Engineer: How does an antibody grip a small helical surface where exposed hydrocarbon sits among charged side chains? The target is a helix-turn-helix transcriptional regulator from Erysipelotrichaceae.

Target: MKSPQNVVKGETMNPHEIGVTLRKLRGIRTIKTVAQALGVTESAVANWENGIRIPRDEMKKRIAEYYGVKAGEIFFEE

Starting Fv: VH: EVQLVESGGGLVQPGGSLRLSCAASEFDFSKKFFSWVRQAPGKGLEWVSVILFKDNTNYADSVKGRFTISRDSSKNTLYLQMNSLRAEDTAVYYCARDRILNYFDYWGQGTLVTVSS VL: DIQMTQPPSPLFASVGDRVTITCRASQSIRRFLAWYQQKPGKAPKLLIYKASTLQSGVPSRFSGSGSETEFTLTISSLQPDDFATYYCQQYYGDGITFGQGTKVEIK

Backbone model:
């Protein structure tokens, strides 16, 4: 049985591609600012941006809403 | 049929200021991201600045503190305020639709800025 | 900054040739690379993004390959419309940098 991390819901992007996108969206904001707005730790934000972890599906929606973009533009292959 | 039209270029002396405009048509401007990219005569392309949403901007080091990118979504218009201009700022300035990763799928035709004594 | 290097220009070719243009990054940019075509007096046109994904409306004779530090744009059979300058561009790092361009000229 496939693990949840390995289940492909269409075309999930590579963790490093997601991380680069999140870092570019954060821009001049600090990691602390984003972490506080999303209700997560600074480590969580850093780990996403460095490609160490992929946000869970509910968090993907919250991140997309926070940055004002579509989740597909961050998290899924076109 | 997305169109980007730059304007406001011209001749200006070193130390002067100029504001470039880029009019966008045929899409919801407020939901798109834009960059300015320039090209000195006979030279390659150089990214200048990006605006993602109202309060998130970034700049090339060569223009930080001198250039300000902004937009007015009610007018579908992007701006580049250029202050303290130098001879090395001489270029054709393009506005381009920026995919959020900073690659550019639509470009205007450019406006020439010449900084010369 | 991540430097992007394209081999010496111009590259001379004839209609029908298979043309290969290379681009090297000073550090790994994974697959965060785009290719543009530019003709004199015109704005650049996006050809390829994510190293190998063809932009909508671009002829299928154009293809891209590579990852990390070495990338290639290939024109499988050069057409008269393809004489132009080609730029690679990295979008991995905080800065955005372009190669200096490779001009494809008629032999």
């Amino acid at each position: 049985m496939k693990s949840p991390q390995n289940v492909v819901k269409g075309e999930t992007m590579n963790p490093h591609e997601i991380g680069v996108t999140l870092r570019k969206l954060r821009g001049i904001r600090t990691i602390k600012t984003v972490a506080q707005a999303l209700g997560v730790t600074e480590s969580a934000v850093a780990n996403w941006e460095n490609g160490i972890r992929i946000p869970r599906d509910e968090m993907k929606k919250r991140i997309a809403e926070y940055y004002g973009v579509k989740a597909g533009e961050i998290f899924f292959e076109e | 049929e997305v169109q980007l039209v730059e304007s406001g270029g011209g001749l200006v002396q070193p130390g002067g200021s100029l504001r470039l405009s880029c009019a966008a048509s045929e899409f919801d401007f407020s939901k798109k991201f834009f960059s300015w990219v320039r090209q000195a005569p006979g030279k390659g392309l150089e990214w200048v600045s990006v605006i993602l949403f109202k309060d998130n901007t970034n700049y090339a080091d060569s223009v930080k503190g001198r250039f300000t990118i902004s937009r007015d979504s009610s007018k579908n218009t992007l701006y580049l305020q250029m202050n303290s201009l130098r001879a090395e700022d001489t270029a054709v300035y393009y506005c381009a639709r920026d995919r959020i990763l900073n690659y550019f799928d639509y470009w205007g035709q450019g406006t020439l800025v010449t900084v010369s004594s | 900054d991540i430097q992007m290097t394209q081999p010496p220009s111009p590259l001379f070719a004839s209609v029908g040739d298979r043309v290969t243009i290379t681009c090297r990054a000073s550090q790994s940019i994974r697959r965060f690379l785009a290719w543009y075509q530019q003709k004199p007096g015109k704005a650049p046109k996006l050809l390829i993004y994510k190293a190998s994904t063809l932009q909508s409306g671009v002829p299928s004779r154009f293809s891209g390959s590579g990852s990390e530090t070495e990338f290639t744009l290939t024109i499988s059979s050069l057409q008269p419309d393809d004489f132009a300058t080609y730029y690679c561009q990295q979008y991995y790092g905080d800065g955005i940098t372009f190669g200096q361009g490779t001009k494809v000229e008629i032999k």

Analyst: It has to cover the hydrocarbon while giving nearby charges partners. All structures and outcomes here are computed, not measured. Numbering runs sequentially along each chain, and residues not marked heavy or light are the target's.

Initially, heavy CDR residues cover T21, L25, Y67 and V69, while light ones cover H16, E17 and V20 and hydrogen-bond to K24.

Engineer: Is binding preserved with heavy F34Y, heavy I100T and light G93S?

Analyst: No, predicted binding falls sharply, and no reliable pose emerges. Heavy I100 in CDR-H3 had covered T21 and L25, and light G93 had bonded to K24 through its backbone. Heavy F34 had no steady contact. The cause is unresolved.

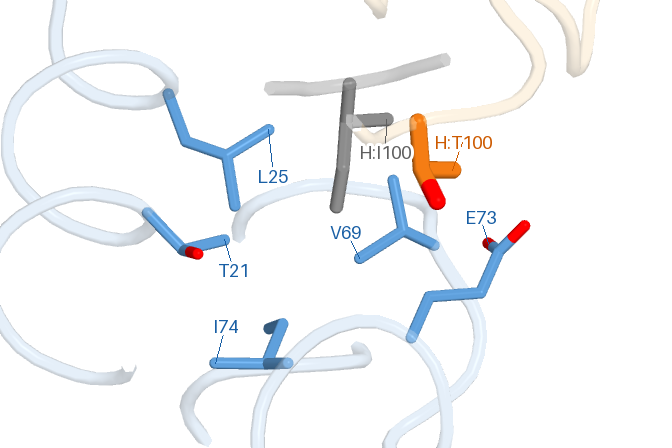
Heavy I100T overlaid on the earlier pose near T21, L25 and V69, with the old side chain gray, the new orange and target residues blue. The close-ups each come from a single predicted structure, whose polar contacts are dashed; the text counts only contacts that most of the models share.

Engineer: Would heavy I100T, light R30L and light Y49R leave binding unaffected?

Analyst: No, predicted binding rises, and this becomes the incumbent. Heavy T100 rests against V69 and hydrogen-bonds to E73, using threonine's mixed character. Light L30 lies against E17 instead of H16. Light R49, in the framework, salt-bridges E78, which tyrosine only grazed. Light R31 gains bridges to E17 and E77, although light K50 loses E77 and heavy L52 and heavy N56 release L25. Better charge pairing may help, since the threonine also appears in the previous variant.

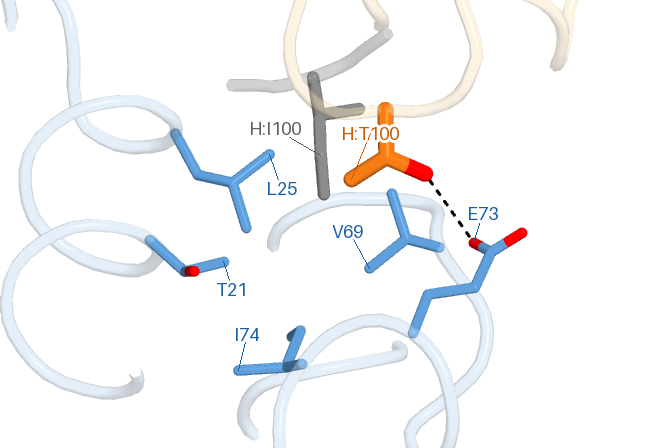
Heavy I100T with T21, L25, V69 and E73.

Engineer: With heavy S30D, heavy F53L and light R31K, does it hold on differently?

Analyst: Yes, its modelled hold is far weaker, and the pose shifts. Light K31 keeps neither arginine bridge, perhaps because lysine spans two acids less readily. Heavy L53 in CDR-H2 keeps Y67 but loses G68, and heavy position 30 stays uninvolved. New bonds to E78 and L25 apparently don't compensate.

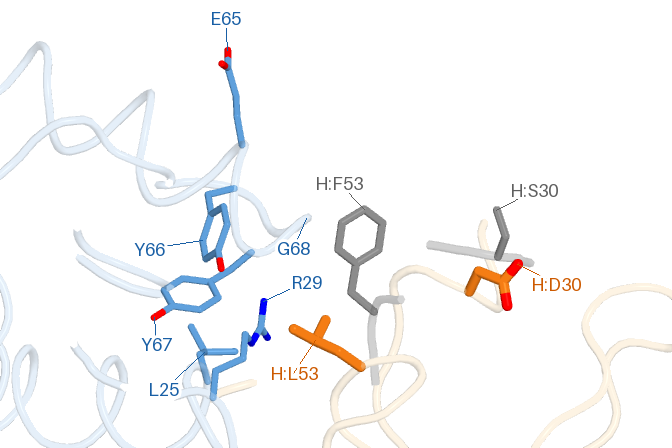
Heavy F53L and heavy S30D with R29, Y67 and G68.

Engineer: Does binding survive heavy F53Q, heavy T100V and light L30F?

Analyst: It is predicted to drop steeply. Heavy V100 moves to L25 and lacks the hydroxyl that bonded to E73. Heavy Q53 trades ring packing for a hydrogen bond to the Y67 backbone, and light F30 leaves E17, merely brushing H16.

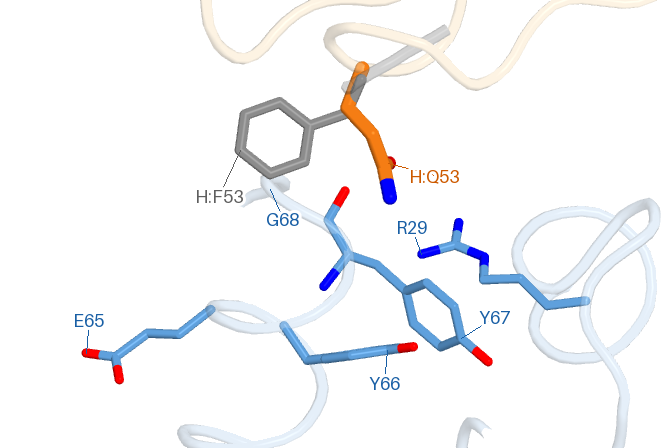
Heavy F53Q with R29, Y67 and G68.

Engineer: Is binding unchanged by heavy F53T, heavy L101K and light G93E?

Analyst: No, it is expected to drop. Heavy T53 loses Y67 and G68. Heavy K101 gives up T21 for the E73 backbone, and light E93 loses glycine's backbone bond to K24, so a nearby opposite charge doesn't guarantee a salt bridge.

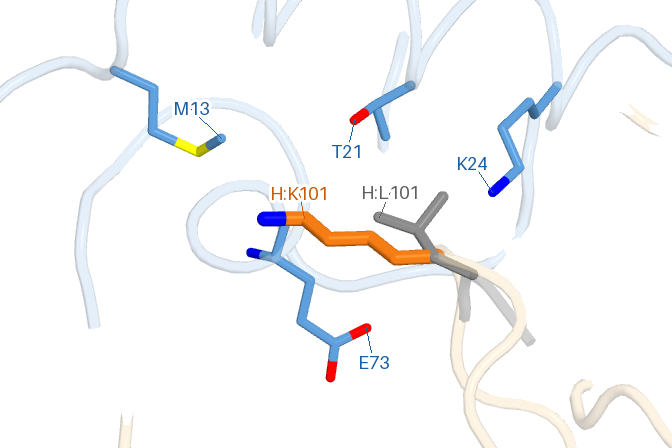
Heavy L101K with T21, K24 and E73.

Engineer: Do heavy F33L, heavy L101F and light L30F alter the grip?

Analyst: Yes, the predicted grip is much poorer, with no dependable pose. The originals covered L25 and V69, T21, and E17, respectively. All replacements are hydrophobic, so shape may be the problem.

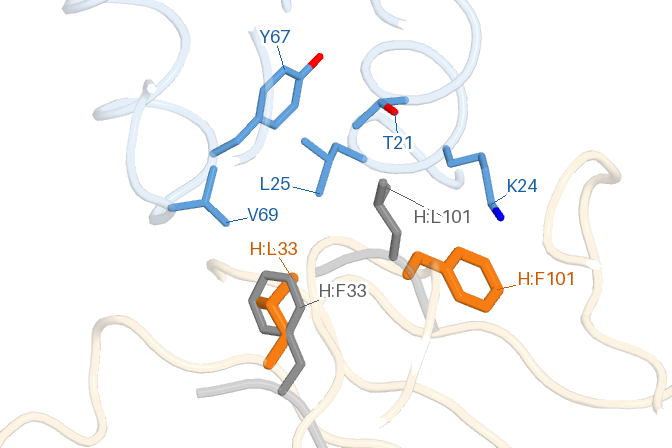
Heavy L101F and heavy F33L with T21, L25 and V69.

Engineer: Is binding retained with light L30I, light K50F and light Y92I?

Analyst: No, it is predicted to be far weaker, and the placement is uncertain. Phenylalanine cannot replace light K50's salt bridge to E17. The branched isoleucines may also fit poorly where light L30 met E17 and light Y92 met V20.

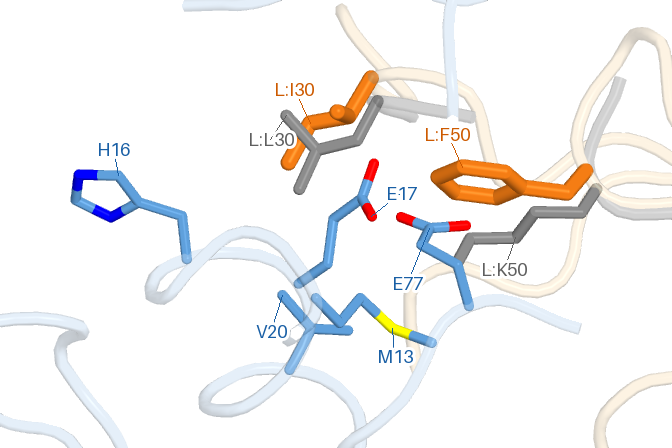
Light K50F and light L30I overlaid on the earlier pose near E17 and V20.

Engineer: Would heavy F53Y, heavy R99S and light R31L leave binding alone?

Analyst: No, computed binding falls heavily, without a trustworthy pose. Heavy R99 had paired with E73, and light R31 with E17 and E77. Removing both charges plausibly matters more than adding a hydroxyl beside Y67.

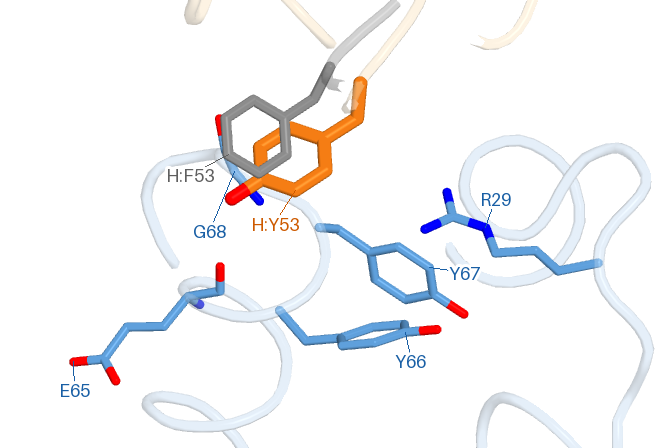
Heavy F53Y overlaid on the earlier pose near Y67 and G68.

Engineer: What happens to the hold with heavy T100E, light S52D and light Y91W?

Analyst: It weakens greatly in the prediction, and no pose is convincing. Heavy E100 would put an acid beside E73, inviting repulsion. Light Y91 had bonded to K24 through its backbone, which a larger ring might displace. Light S52 had no steady partner.

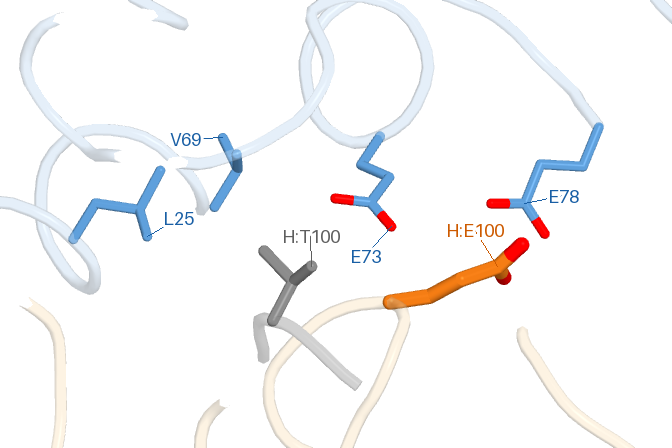
Heavy T100E overlaid on the earlier pose near V69 and E73.

Engineer: Is binding preserved with heavy F33W, heavy L52W and heavy F53N?

Analyst: Yes, essentially, by prediction, and the incumbent stays. Heavy W33 keeps L25 but loses V69, heavy N53 only skims R29 and Y67, and heavy T100's bond to E73 disappears. Heavy W52 gains packing on G27, which may offset those losses.

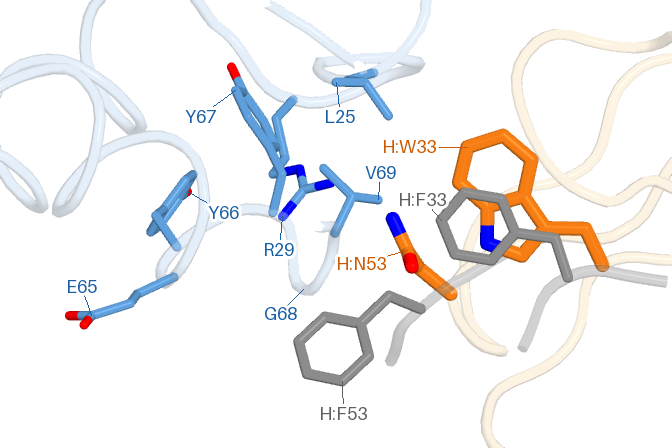
Heavy F53N and heavy F33W with L25, R29, Y67 and V69.

Engineer: Is binding unaffected by heavy F53D, heavy N102W and light T53S?

Analyst: No, it is predicted to rise, making this the incumbent. Heavy D53 exchanges packing on Y67 and G68 for a salt bridge to R29. Heavy W102 lies against K24, whose long hydrocarbon stem suits a broad ring, replacing a hydrogen bond. Heavy N56 gains bonds to the L25 and I28 backbones. Light position 53 stays out of contact, so the heavy mutations probably matter more.

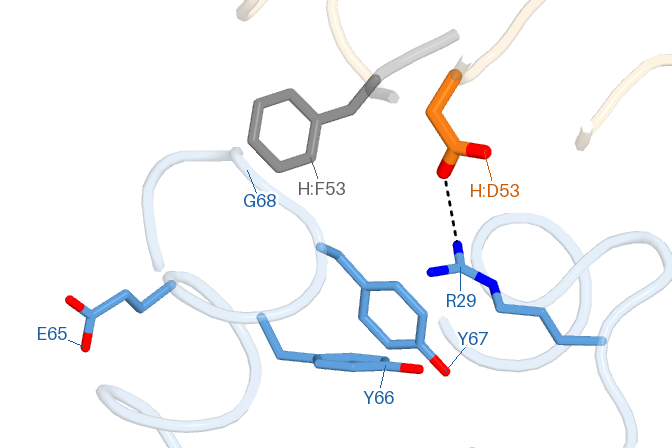
Heavy F53D with R29, Y67 and G68.

Engineer: Does it hold differently with heavy F33W, light L30V and light Y91L?

Analyst: Yes, far less well in the model. All three positions keep their partners, so their own contacts don't explain it. Elsewhere, the heavy T100 bond to E73 and the light K50 bridge to E17 vanish, which may contribute.

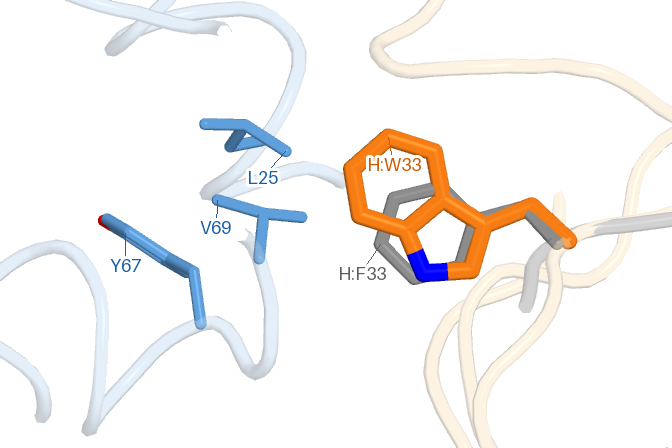
Heavy F33W with L25 and V69.

Engineer: Is binding maintained with heavy L101P, light F32Y and light S52N?

Analyst: No, predicted binding is greatly reduced. Light Y32 keeps V20 and adds hydrogen bonds to T21 and the E17 backbone, while light N52 loses a faint touch on P4. Heavy P101 abandons T21 for K24, and heavy T100 loses its E73 bond, suggesting that proline distorts CDR-H3.

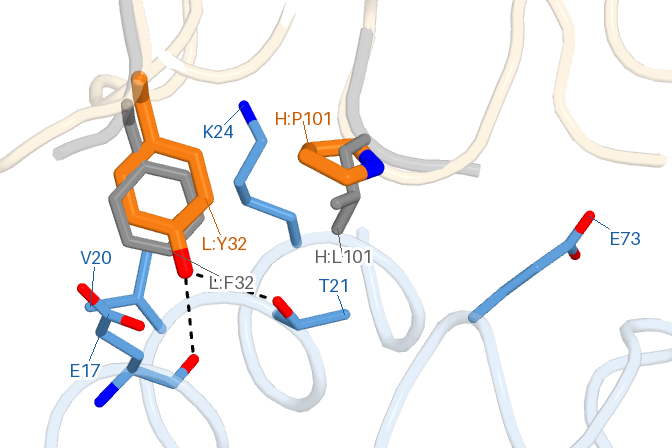
Light F32Y and heavy L101P with E17, V20, T21 and K24.

Engineer: Would heavy N56L, light F32I and light R49H leave binding as it is?

Analyst: No, expected binding drops sharply, with no settled pose. Leucine lacks the amide that heavy N56 offered the L25, R26 and I28 backbones. Light F32's ring had covered E17 and V20, and a shorter, mostly neutral histidine is a poor substitute opposite E78.

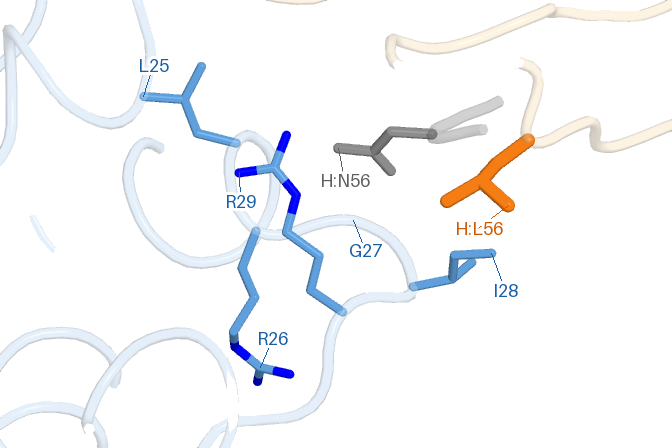
Heavy N56L overlaid on the earlier pose near L25, R26 and I28.

Engineer: Do heavy F33I, heavy T100Y and light R49K change the hold?

Analyst: Yes, the predicted hold weakens. Heavy I33 loses L25 and V69. Heavy Y100 touches E73 without hydrogen-bonding, and light K49 scarcely reaches E78 despite keeping the charge. Heavy N56 also releases L25 and R26.

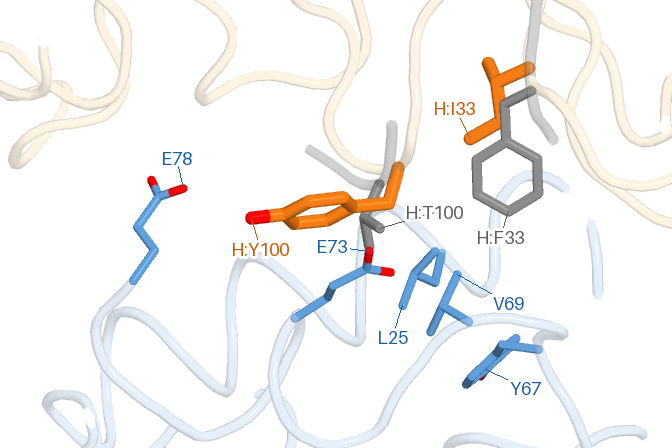
Heavy T100Y and heavy F33I with L25, V69 and E73.

Engineer: Is binding preserved with heavy T100I, heavy W102N and light R49Y?

Analyst: No, it is predicted to decline. These restore starting residues. Heavy I100 adds packing on L25 but cannot hydrogen-bond to E73, heavy N102 bonds to K24 instead of covering it, and light Y49 forfeits the E78 bridge. That supports the incumbent's three residues collectively.

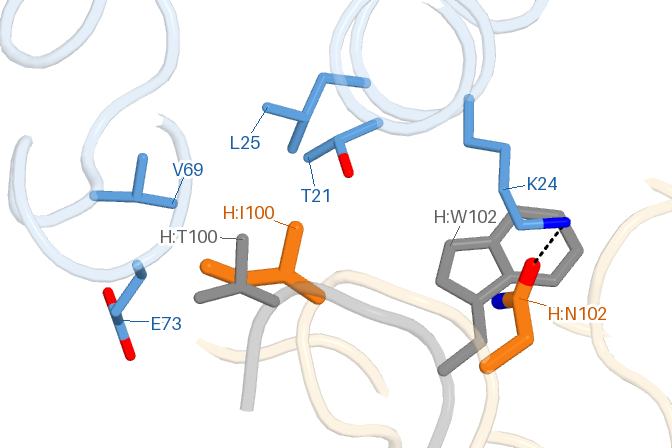
Heavy T100I and heavy W102N with K24, L25, V69 and E73.

Engineer: Which design comes out best?

Analyst: The one carrying heavy F53D, I100T and N102W with light R30L, Y49R and T53S. Its predicted binding is far better than the start's, with moderate confidence in the interface.

Final Fv: VH: EVQLVESGGGLVQPGGSLRLSCAASEFDFSKKFFSWVRQAPGKGLEWVSVILDKDNTNYADSVKGRFTISRDSSKNTLYLQMNSLRAEDTAVYYCARDRTLWYFDYWGQGTLVTVSS VL: DIQMTQPPSPLFASVGDRVTITCRASQSILRFLAWYQQKPGKAPKLLIRKASSLQSGVPSRFSGSGSETEFTLTISSLQPDDFATYYCQQYYGDGITFGQGTKVEIK

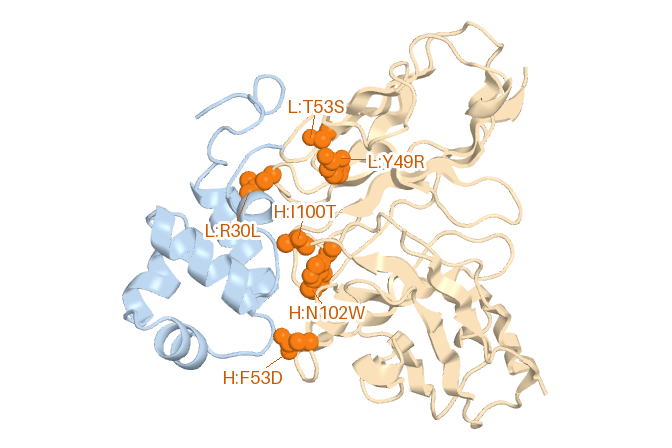
The final complex, with the target pale blue, the binder pale orange and side chains differing from the start as orange spheres.

Engineer: What does this target want from a binder?

Analyst: The predictions favor hydrophobic cover surrounded by matched charges, though grouped mutations leave individual credit uncertain. Keep an aromatic at heavy 33 over L25 and V69, leucine at heavy 101 on T21, tryptophan at heavy 102 on K24, and rings at light 32 and 92 on V20.

Meet E17, E73, E77 and E78 with light R31, light R49, light K50 and heavy R99, and meet R29 with heavy D53. Retain the hydrogen bonds from heavy T100 to E73, heavy N56 to the loop backbone, and the light 91 and 93 backbones to K24.

The predictions discourage stripping those positive charges, treating lysine as interchangeable with arginine, placing an acid beside E73, or putting proline at heavy 101.